# Tuning a minibinder against an ArsR-type protein

The target was an HTH arsR-type domain-containing protein.

Target sequence: MLKSLFSSSIRADVLALLLNSPEEKFYVREIAKLLRKNPSGVKRELDKLEEMGLVISEKVANLKYFHANKNSPLFSELKDLIAKSLGLPGALKSLLRANDIKSAFIYGPYAEGEDTPTVDLIVIGSFTPTLLVGLHDIEKKFGKRINCTVIEETEYKQKKKKDAALKRILAEKRITLLGRV

Starting minibinder: GKSESKSGDDDGFDLVFVILNIILDLIEQIQDAKKKGDVDEAEEIVENAFEPAMEFIDENADDDEDEELLEKFKKIIKHLFKEAKEMEKENN

Backbone model:
């Protein structure tokens, strides 16, 4: 993340947090702690996002809370854009890229948009201990079980032609994380 | 990776966050122009941003996810252009 190139890296991070948790309300100190950013910077960007109509503030008792503006015309488009970067798919993409994986996708009910306890993942490449640890960390962070199948590239190319189950998976909706599948 | 620090590397770059920052910068600039009542500036901002943004995506879109992002980005830019045009009606 190139913070020096983008003067509003706190703004993007704050908006992404709120859009990825649209039913949650946060006060400034909570957001600052979650993002590991200074509270004054977070407050400044929240005020700007509210001015843009992307965030709403509410006073409850003596606390001011902020949440995503679900009535914004851009809400659903921005939420979808950010979900690929910050949600479980984004975390998987980052982990897989860090482990030198070139192709991977999510399939099954999760890819169809269902709120399921299991995420079905195909990785085209090699397994490493670092990948396993990272997958476990993501499972804990998002409260999901990741059913990961690792297929070596040569075997994957062969199975695409011969394996009826893989052909069905590839004909259905998928969330591509890396590469062209 | 050694290409991270020199130019946009397709494998190591977070395209979504670059697009998000572009969108947020555009929204802020349009709102600043709206506060000034400068309709021509708001329209110029969107028009000047469209081609560079589409070029950026074309140069960096190299997988199926990137092509889906293109469609979403186009929807957002079209919305911002409509908003700038409606500002023209309100101020005139």
């Amino acid at each position: 993340m190139l913070k020096s190139l983008f003067s509003s890296s706190i703004r993007a991070d704050v908006l992404a947090l709120l859009l990825n948790s649209p039913e949650e309300k946060f006060y400034v100190r909570e957001i600052a702690k979650l993002l590991r950013k200074n509270p004054s910077g977070v407050k400044r960007e929240l005020d700007k996002l509210e001015e843009m109509g992307l965030v709403i503030s509410e006073k409850v008792a003596n606390l001011k809370y902020f949440h995503a503006n679900k009535n914004s015309p851009l809400f659903s488009e921005l939420k979808d854009l950010i979900a690929k970067s910050l949600g479980l798919p984004g975390a998987l993409k980052s982990l897989l890229r860090a482990n030198d994986i070139k192709s991977a996708f999510i399939y099954g009910p999760y890819a169809e948009g269902e709120d399921t306890p299991t995420v079905d993942l195909i990785v085209i490449g090699s397994f490493t201990p670092t990948l396993l640890v990272g997958l476990h960390d993501i499972e804990k962070k998002f409260g999901k079980r990741i059913n990961c199948t690792v297929i070596e590239e040569t075997e994957y190319k062969q199975k695409k032609k011969k394996d009826a189950a893989l052909k069905r998976i590839l004909a259905e909706k998928r969330i591509t994380l890396l590469g062209r599948v | 990776g050694k290409s991270e620090s020199k130019s946009g590397d397709d494998d190591g770059f977070d395209l979504v966050f670059v697009i998000l920052n572009i969108i947020l910068d555009l929204i802020e600039q349009i709102q600043d122009a709206k506060k000034k009542g400068d309709v021509d500036e708001a329209e110029e901002i969107v028009e000047n941003a469209f081609e560079p943004a589409m070029e950026f995506i074309d140069e960096n879109a190299d997988d199926d996810e990137d092509e889906e992002l293109l469609e979403k980005f186009k929807k957002i830019i079209k919305h911002l252009f409509k908003e700038a045009k409606e500002m023209e009606k309100e101020n005139n």

All structures and binding effects here were computed, not measured in a lab.

## Round 1: I27F+K35R

In the binder's first helix, Ile27 rested against target Met52, and Lys35 formed a salt bridge with target Glu51.

The prediction flagged a possible affinity loss, so the start remained the working design. No reliable pose emerged to show which replacement was responsible.

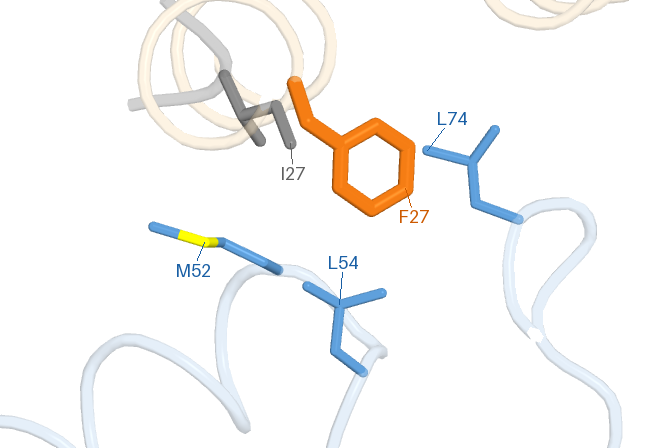
I27F near target Met52, Leu54 and Leu74, with the old side chain gray, the new one orange and target residues blue. These views use one predicted model apiece and draw its polar contacts as dashes; a bond that most other predictions lack is treated as absent in the text.

## Round 2: D63G+I76V

Binder loop residue Asp63 had no lasting contact, while Ile76, in the third helix, lay against target Leu74 and Glu77.

Predicted binding moved upward, and both replacements were kept. Gly63 grazed target Lys93, Thr176 and Leu177, while Val76 only brushed its old partners. The binder shifted, bringing its Phe13 against target Arg97. A flexible glycine or a smaller valine may have let it resettle.

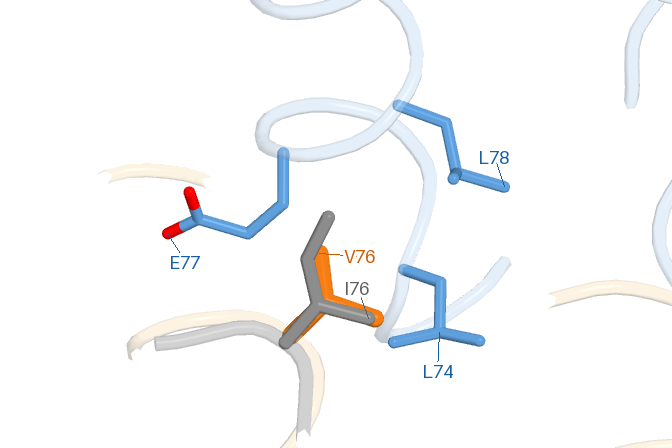
I76V beside target Leu74, Glu77 and Leu78.

## Round 3: F13R+L24Q+D66E

The binder's loop residue Phe13 touched target Phe6 and Arg97, and first-helix Leu24 touched target Arg11, Ala12 and Leu15. Third-helix Asp66 paired with target Lys93.

With these replacements introduced, binding was expected to weaken sharply, and they were dropped. There was no dependable pose, though binder Arg13 might have repelled target Arg97.

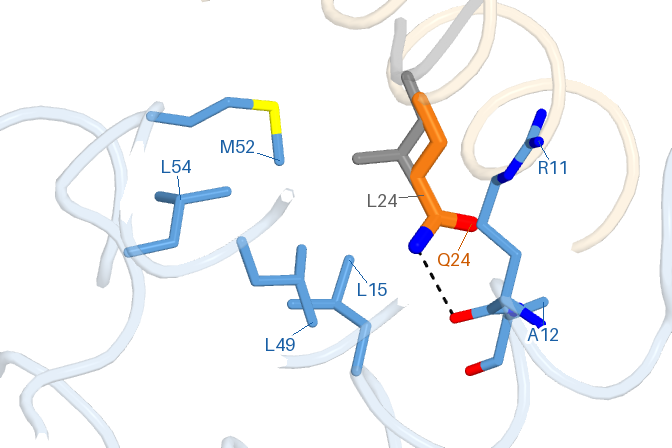
L24Q among target Arg11, Ala12, Leu15 and Met52.

## Round 4: K2L+L24T+H79R+E86K

Binder Leu24 still touched target Arg11, Ala12 and Leu15, and third-helix His79 lay on target Pro73 and Leu74. Binder Lys2 and Glu86 had no regular partners.

In this variant, modelled recognition was better, and it became the working design. Thr24 met target Arg11 and Met52. Arg79 kept histidine's contacts and added a salt bridge to target Glu77. That long, positive side chain plausibly helped, though its effect was not isolated.

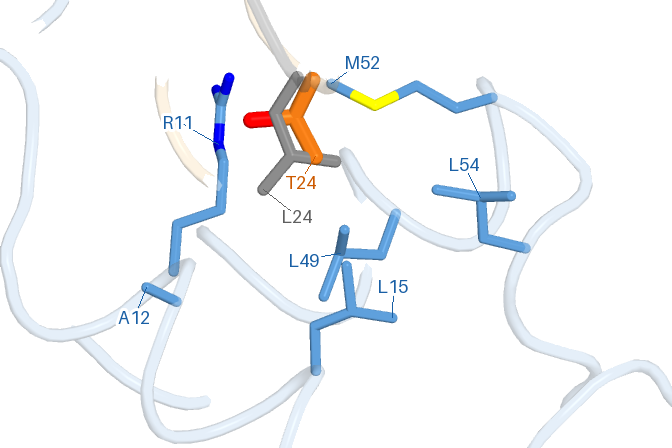
L24T among target Arg11, Ala12, Leu15 and Met52.

## Round 5: F13E+E41K+E65H

The backbone of binder Phe13 hydrogen-bonded to target Arg97, and third-helix Glu65 leaned on target Lys84. Second-helix Glu41 had no stable contact.

The prediction flagged a possible affinity gain, and all three were carried forward. Glu13 kept the backbone bond and touched target Phe6. His65 nestled against target Lys84, Pro89 and Gly90, hydrogen-bonding to the backbones of target Lys84 and Thr176. Binder Asp64 also gained a hydrogen bond to target Thr176. The start of the third helix seemed better seated, and an acid at binder position 13 may have suited nearby target Arg97.

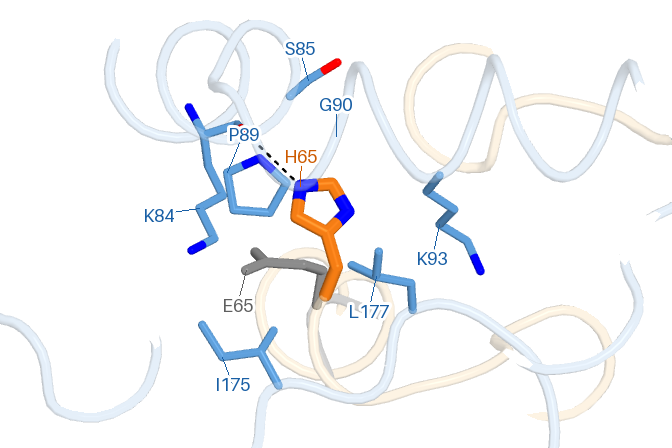
E65H beside target Lys84, Pro89 and Gly90.

## Round 6: D10I+F17K+L80I

Binder loop residue Asp10 had no steady partner. First-helix Phe17 touched target Ala12, and third-helix Leu80 touched target Leu74.

Predicted binding stayed roughly level, so the working design stood. Both contacts survived, and Ile10 remained unengaged. Lys17 added a salt bridge to target Asp13, perhaps offset by binder Asp14 losing its hydrogen bond to target Ser94.

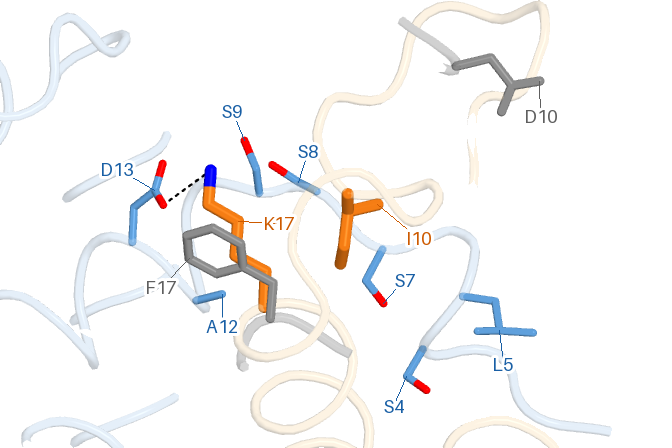
F17K and D10I with target Ser8, Ser9, Ala12 and Asp13.

## Round 7: K6Q+G12A+L80I

Binder loop residues Lys6 and Gly12 made no lasting contact, while Leu80 rested on target Leu74.

With these replacements, binding was expected to stay about the same, and none was kept. The loop positions stayed free, Ile80 still met target Leu74, and binder Phe56 reached target Phe6. Isoleucine apparently offered much the same hydrophobic surface as leucine.

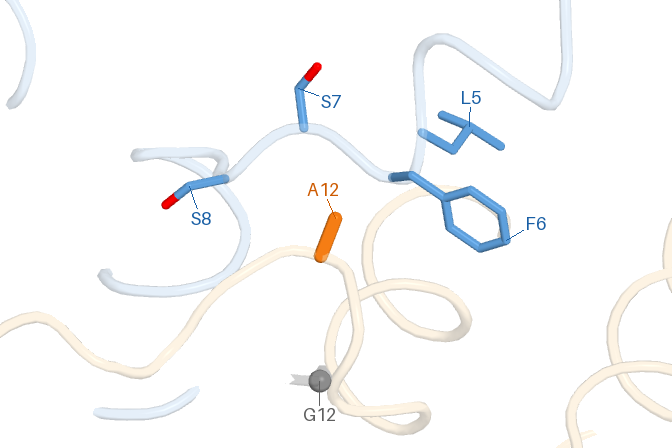
G12A near target Leu5 and Phe6, with the old binder overlaid on the new pose.

## Round 8: D62P+D64K+D66K+K75A

Binder loop residue Asp62 contacted target Lys93, Leu178 and Gly179. Asp64 lay against target Ile175 and hydrogen-bonded to target Thr176. Asp66 formed salt bridges with target Lys93 and Arg97, and Lys75 grazed target Glu77.

Predicted recognition was far poorer in this variant, which was discarded. The binder moved and its positions 62, 64 and 66 disengaged, while Ala75 still grazed target Glu77. Lysines probably clashed electrostatically with this basic patch, and proline lacks the backbone NH needed to donate a hydrogen bond.

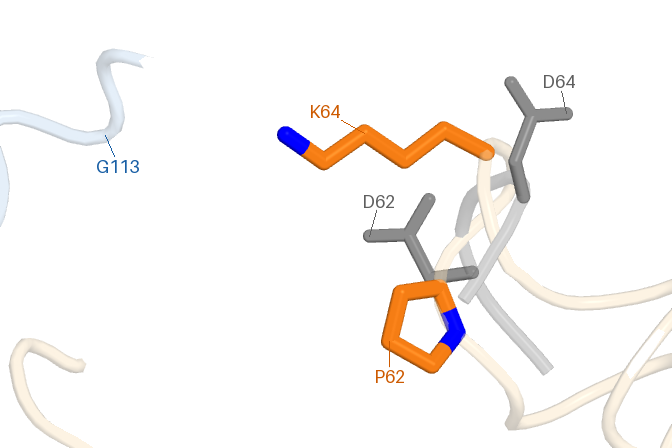
D64K and D62P with target Gly113, the old binder overlaid on the new pose.

## Round 9: D14E+F50I+D62P+H65L

Binder loop residue Asp14 bonded to target Ser94 and Arg97, while second-helix Phe50 had no stable contact. Binder Asp62 and His65 held the target around Lys93 and Lys84, respectively.

The prediction flagged a possible large affinity loss, and the set was dropped. In the shifted pose, none of the new residues held the target, and binder Asp64 lost its bonds to the backbone of target Thr176. These polar contacts may have depended on one another.

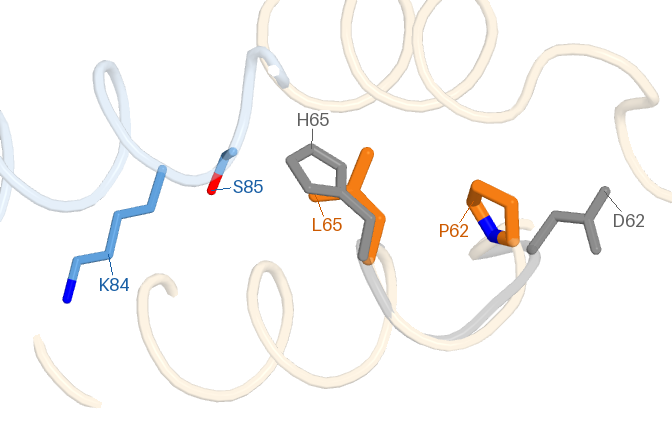
H65L and D62P with target Lys84 and Ser85, the old binder overlaid on the new pose.

## Round 10: D62Y+D64E

Binder Asp62 hydrogen-bonded to target Lys93 and Gly179, and Asp64 to target Thr176.

Computed binding went steeply downward, leaving the working design in place. Tyr62 and Glu64 only skimmed the target around Thr176, and binder His65 lost its backbone bond there. Glutamate preserved the charge, so its extra length, tyrosine's bulk or both probably spoiled the close fit.

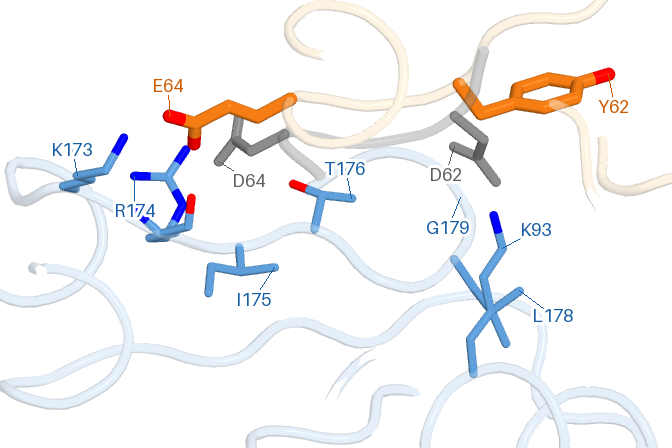
D64E and D62Y near target Lys173, Arg174, Thr176 and Gly179.

## Round 11: E13Y+D66Q+E83L

Binder Glu13 contacted target Phe6 and Arg97, Asp66 paired with target Lys93 and Arg97, and third-helix Glu83 touched target Pro73.

Introducing these was predicted to weaken binding greatly, so they were rejected. The pose shifted, with Tyr13 brushing target Leu86 and Gln66 finding no steady partner. Leu83 added contact with target Leu74, apparently too little to make up for the lost salt bridges.

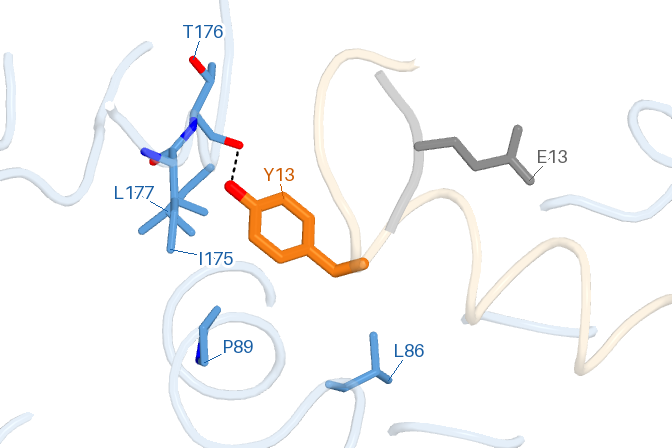
E13Y near target Leu86 and Pro89, with the old binder overlaid on the new pose.

## Round 12: D64E+K72L+V76F+R79Q

Along the binder's third helix, Asp64 bonded to target Thr176, and Lys72 lay across target Asp80, Leu81 and Lys84. Val76 touched target Glu77 and Leu78, and Arg79 paired with that same glutamate.

Modelled recognition was much poorer, and the variant was set aside. No trustworthy pose was available to explain it, but removing positive charges beside target acids, or crowding at binder positions 64 and 76, could have contributed.

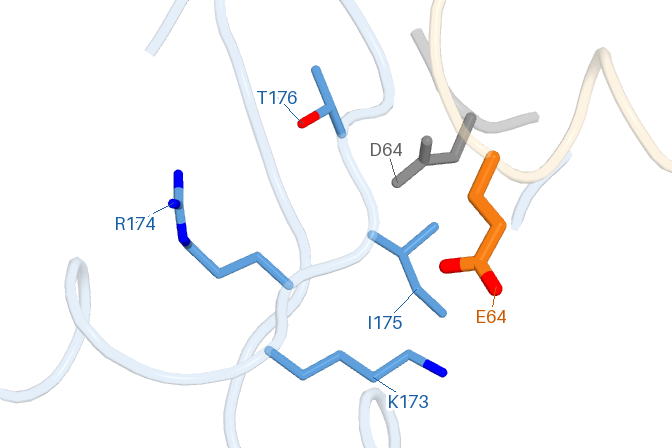
D64E with target Lys173, Arg174, Ile175 and Thr176.

## Round 13: D66A+E83K

Binder Asp66 bridged target Lys93 and Arg97, while Glu83 rested on target Pro73.

The pair was flagged for a possible large loss of predicted affinity and was not kept. Ala66 disengaged, Lys83 grazed target Met52, and the displaced binder lost hydrogen bonds from its Asp14 and Asp62. Losing the acid at position 66 was the likelier cause, though E83K could have mattered.

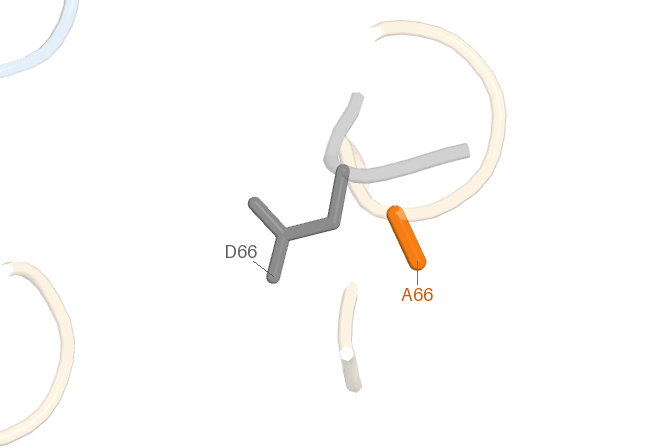
D66A, with the old binder overlaid on the new pose and no target residue close enough to draw.

## Round 14: F17M+D64K

Binder Phe17 touched target Ala12, and Asp64 held target Ile175 and Thr176.

Predicted binding headed sharply downward, and the working design stood. Met17 touched target Ala12 and Ala16, but Lys64 had no stable partner in the altered pose. Since position 17 had tolerated lysine, suspicion fell on D64K.

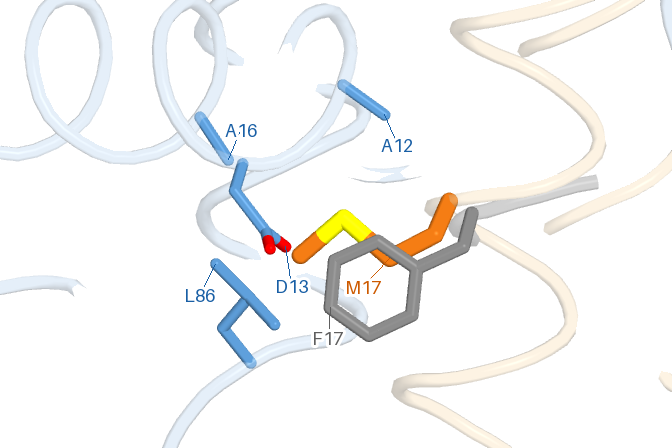
F17M near target Ala12 and Ala16, with the old binder overlaid on the new pose.

## Round 15: E28K+D64S+D66N+L80V

The binder's first-helix Glu28 paired with target Arg11 and touched target Met52. Asp64 held target Thr176, Asp66 bridged target Lys93 and Arg97, and Leu80 met target Leu74.

With these replacements, binding was expected to weaken severely, and they were dropped. No convincing pose formed. Stripping acids that faced basic target residues was a plausible cause.

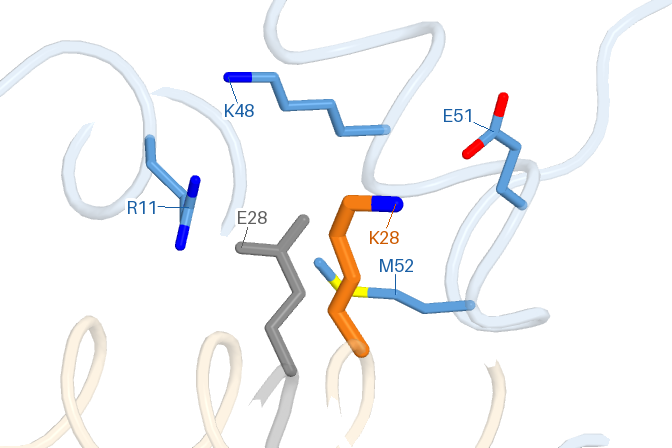
E28K near target Arg11, Lys48, Glu51 and Met52.

## Round 16: Q31M+D64K

The binder's first-helix Gln31 lightly touched target Glu51 and Met52, while Asp64 gripped target Ile175 and Thr176.

In this variant, predicted recognition was far poorer, and neither replacement was kept. Met31 still grazed target Glu51, but the binder shifted and Lys64 disengaged. As in round 14, a long, positive side chain seemed ill-suited to a site near target Lys173 and Arg174.

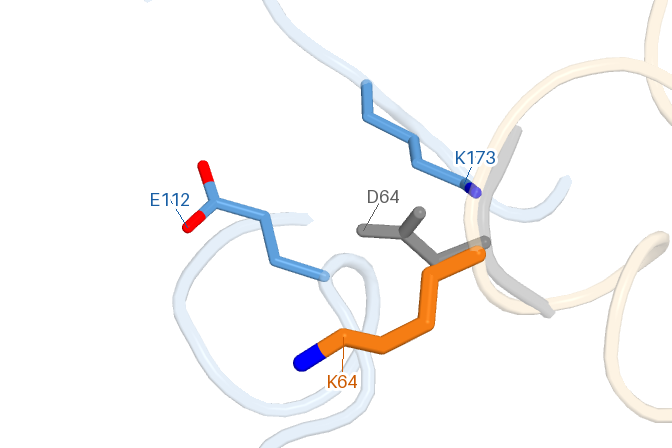
D64K near target Glu112 and Lys173, with the old binder overlaid on the new pose.

## The best design and its lessons

The working design from round 5 finished best, with far better predicted binding than the start. It carried K2L+F13E+L24T+E41K+D63G+E65H+I76V+H79R+E86K.

Final sequence: GLSESKSGDDDGEDLVFVILNIITDLIEQIQDAKKKGDVDKAEEIVENAFEPAMEFIDENADGDHDEELLEKFKKVIKRLFKEAKKMEKENN

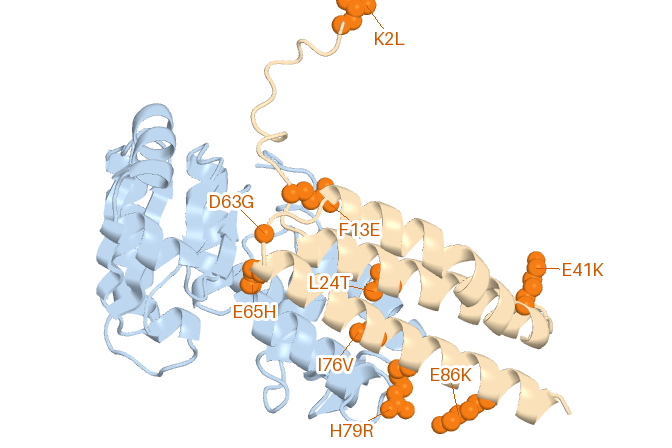
The final complex, with the target pale blue, the binder pale orange and side chains that differ from the start as orange spheres.

Because replacements always came in groups, single-position lessons remained inferences. The predictions favored a hydrophobic binder face, including Val18, Leu20, Ile23, Ile27 and Leu80, against target Phe6, Ala12, Met52, Leu74 and Leu78, with compact Thr24 and Val76 alongside. Complementary charges surrounded it: binder Glu28, Lys35, Glu68 and Arg79 met target Arg11, Glu51, Lys84 and Glu77, respectively.

Most consistently, they favored short acids at binder positions 62, 64 and 66, supported by Asp14 and His65, facing target Lys93, Arg97 and the strand around Thr176. Binder positions 17 and 80 tolerated some variation. The changes to avoid were lengthening, neutralizing or reversing the charge of those three aspartates, since every variant that did so was predicted to bind far worse.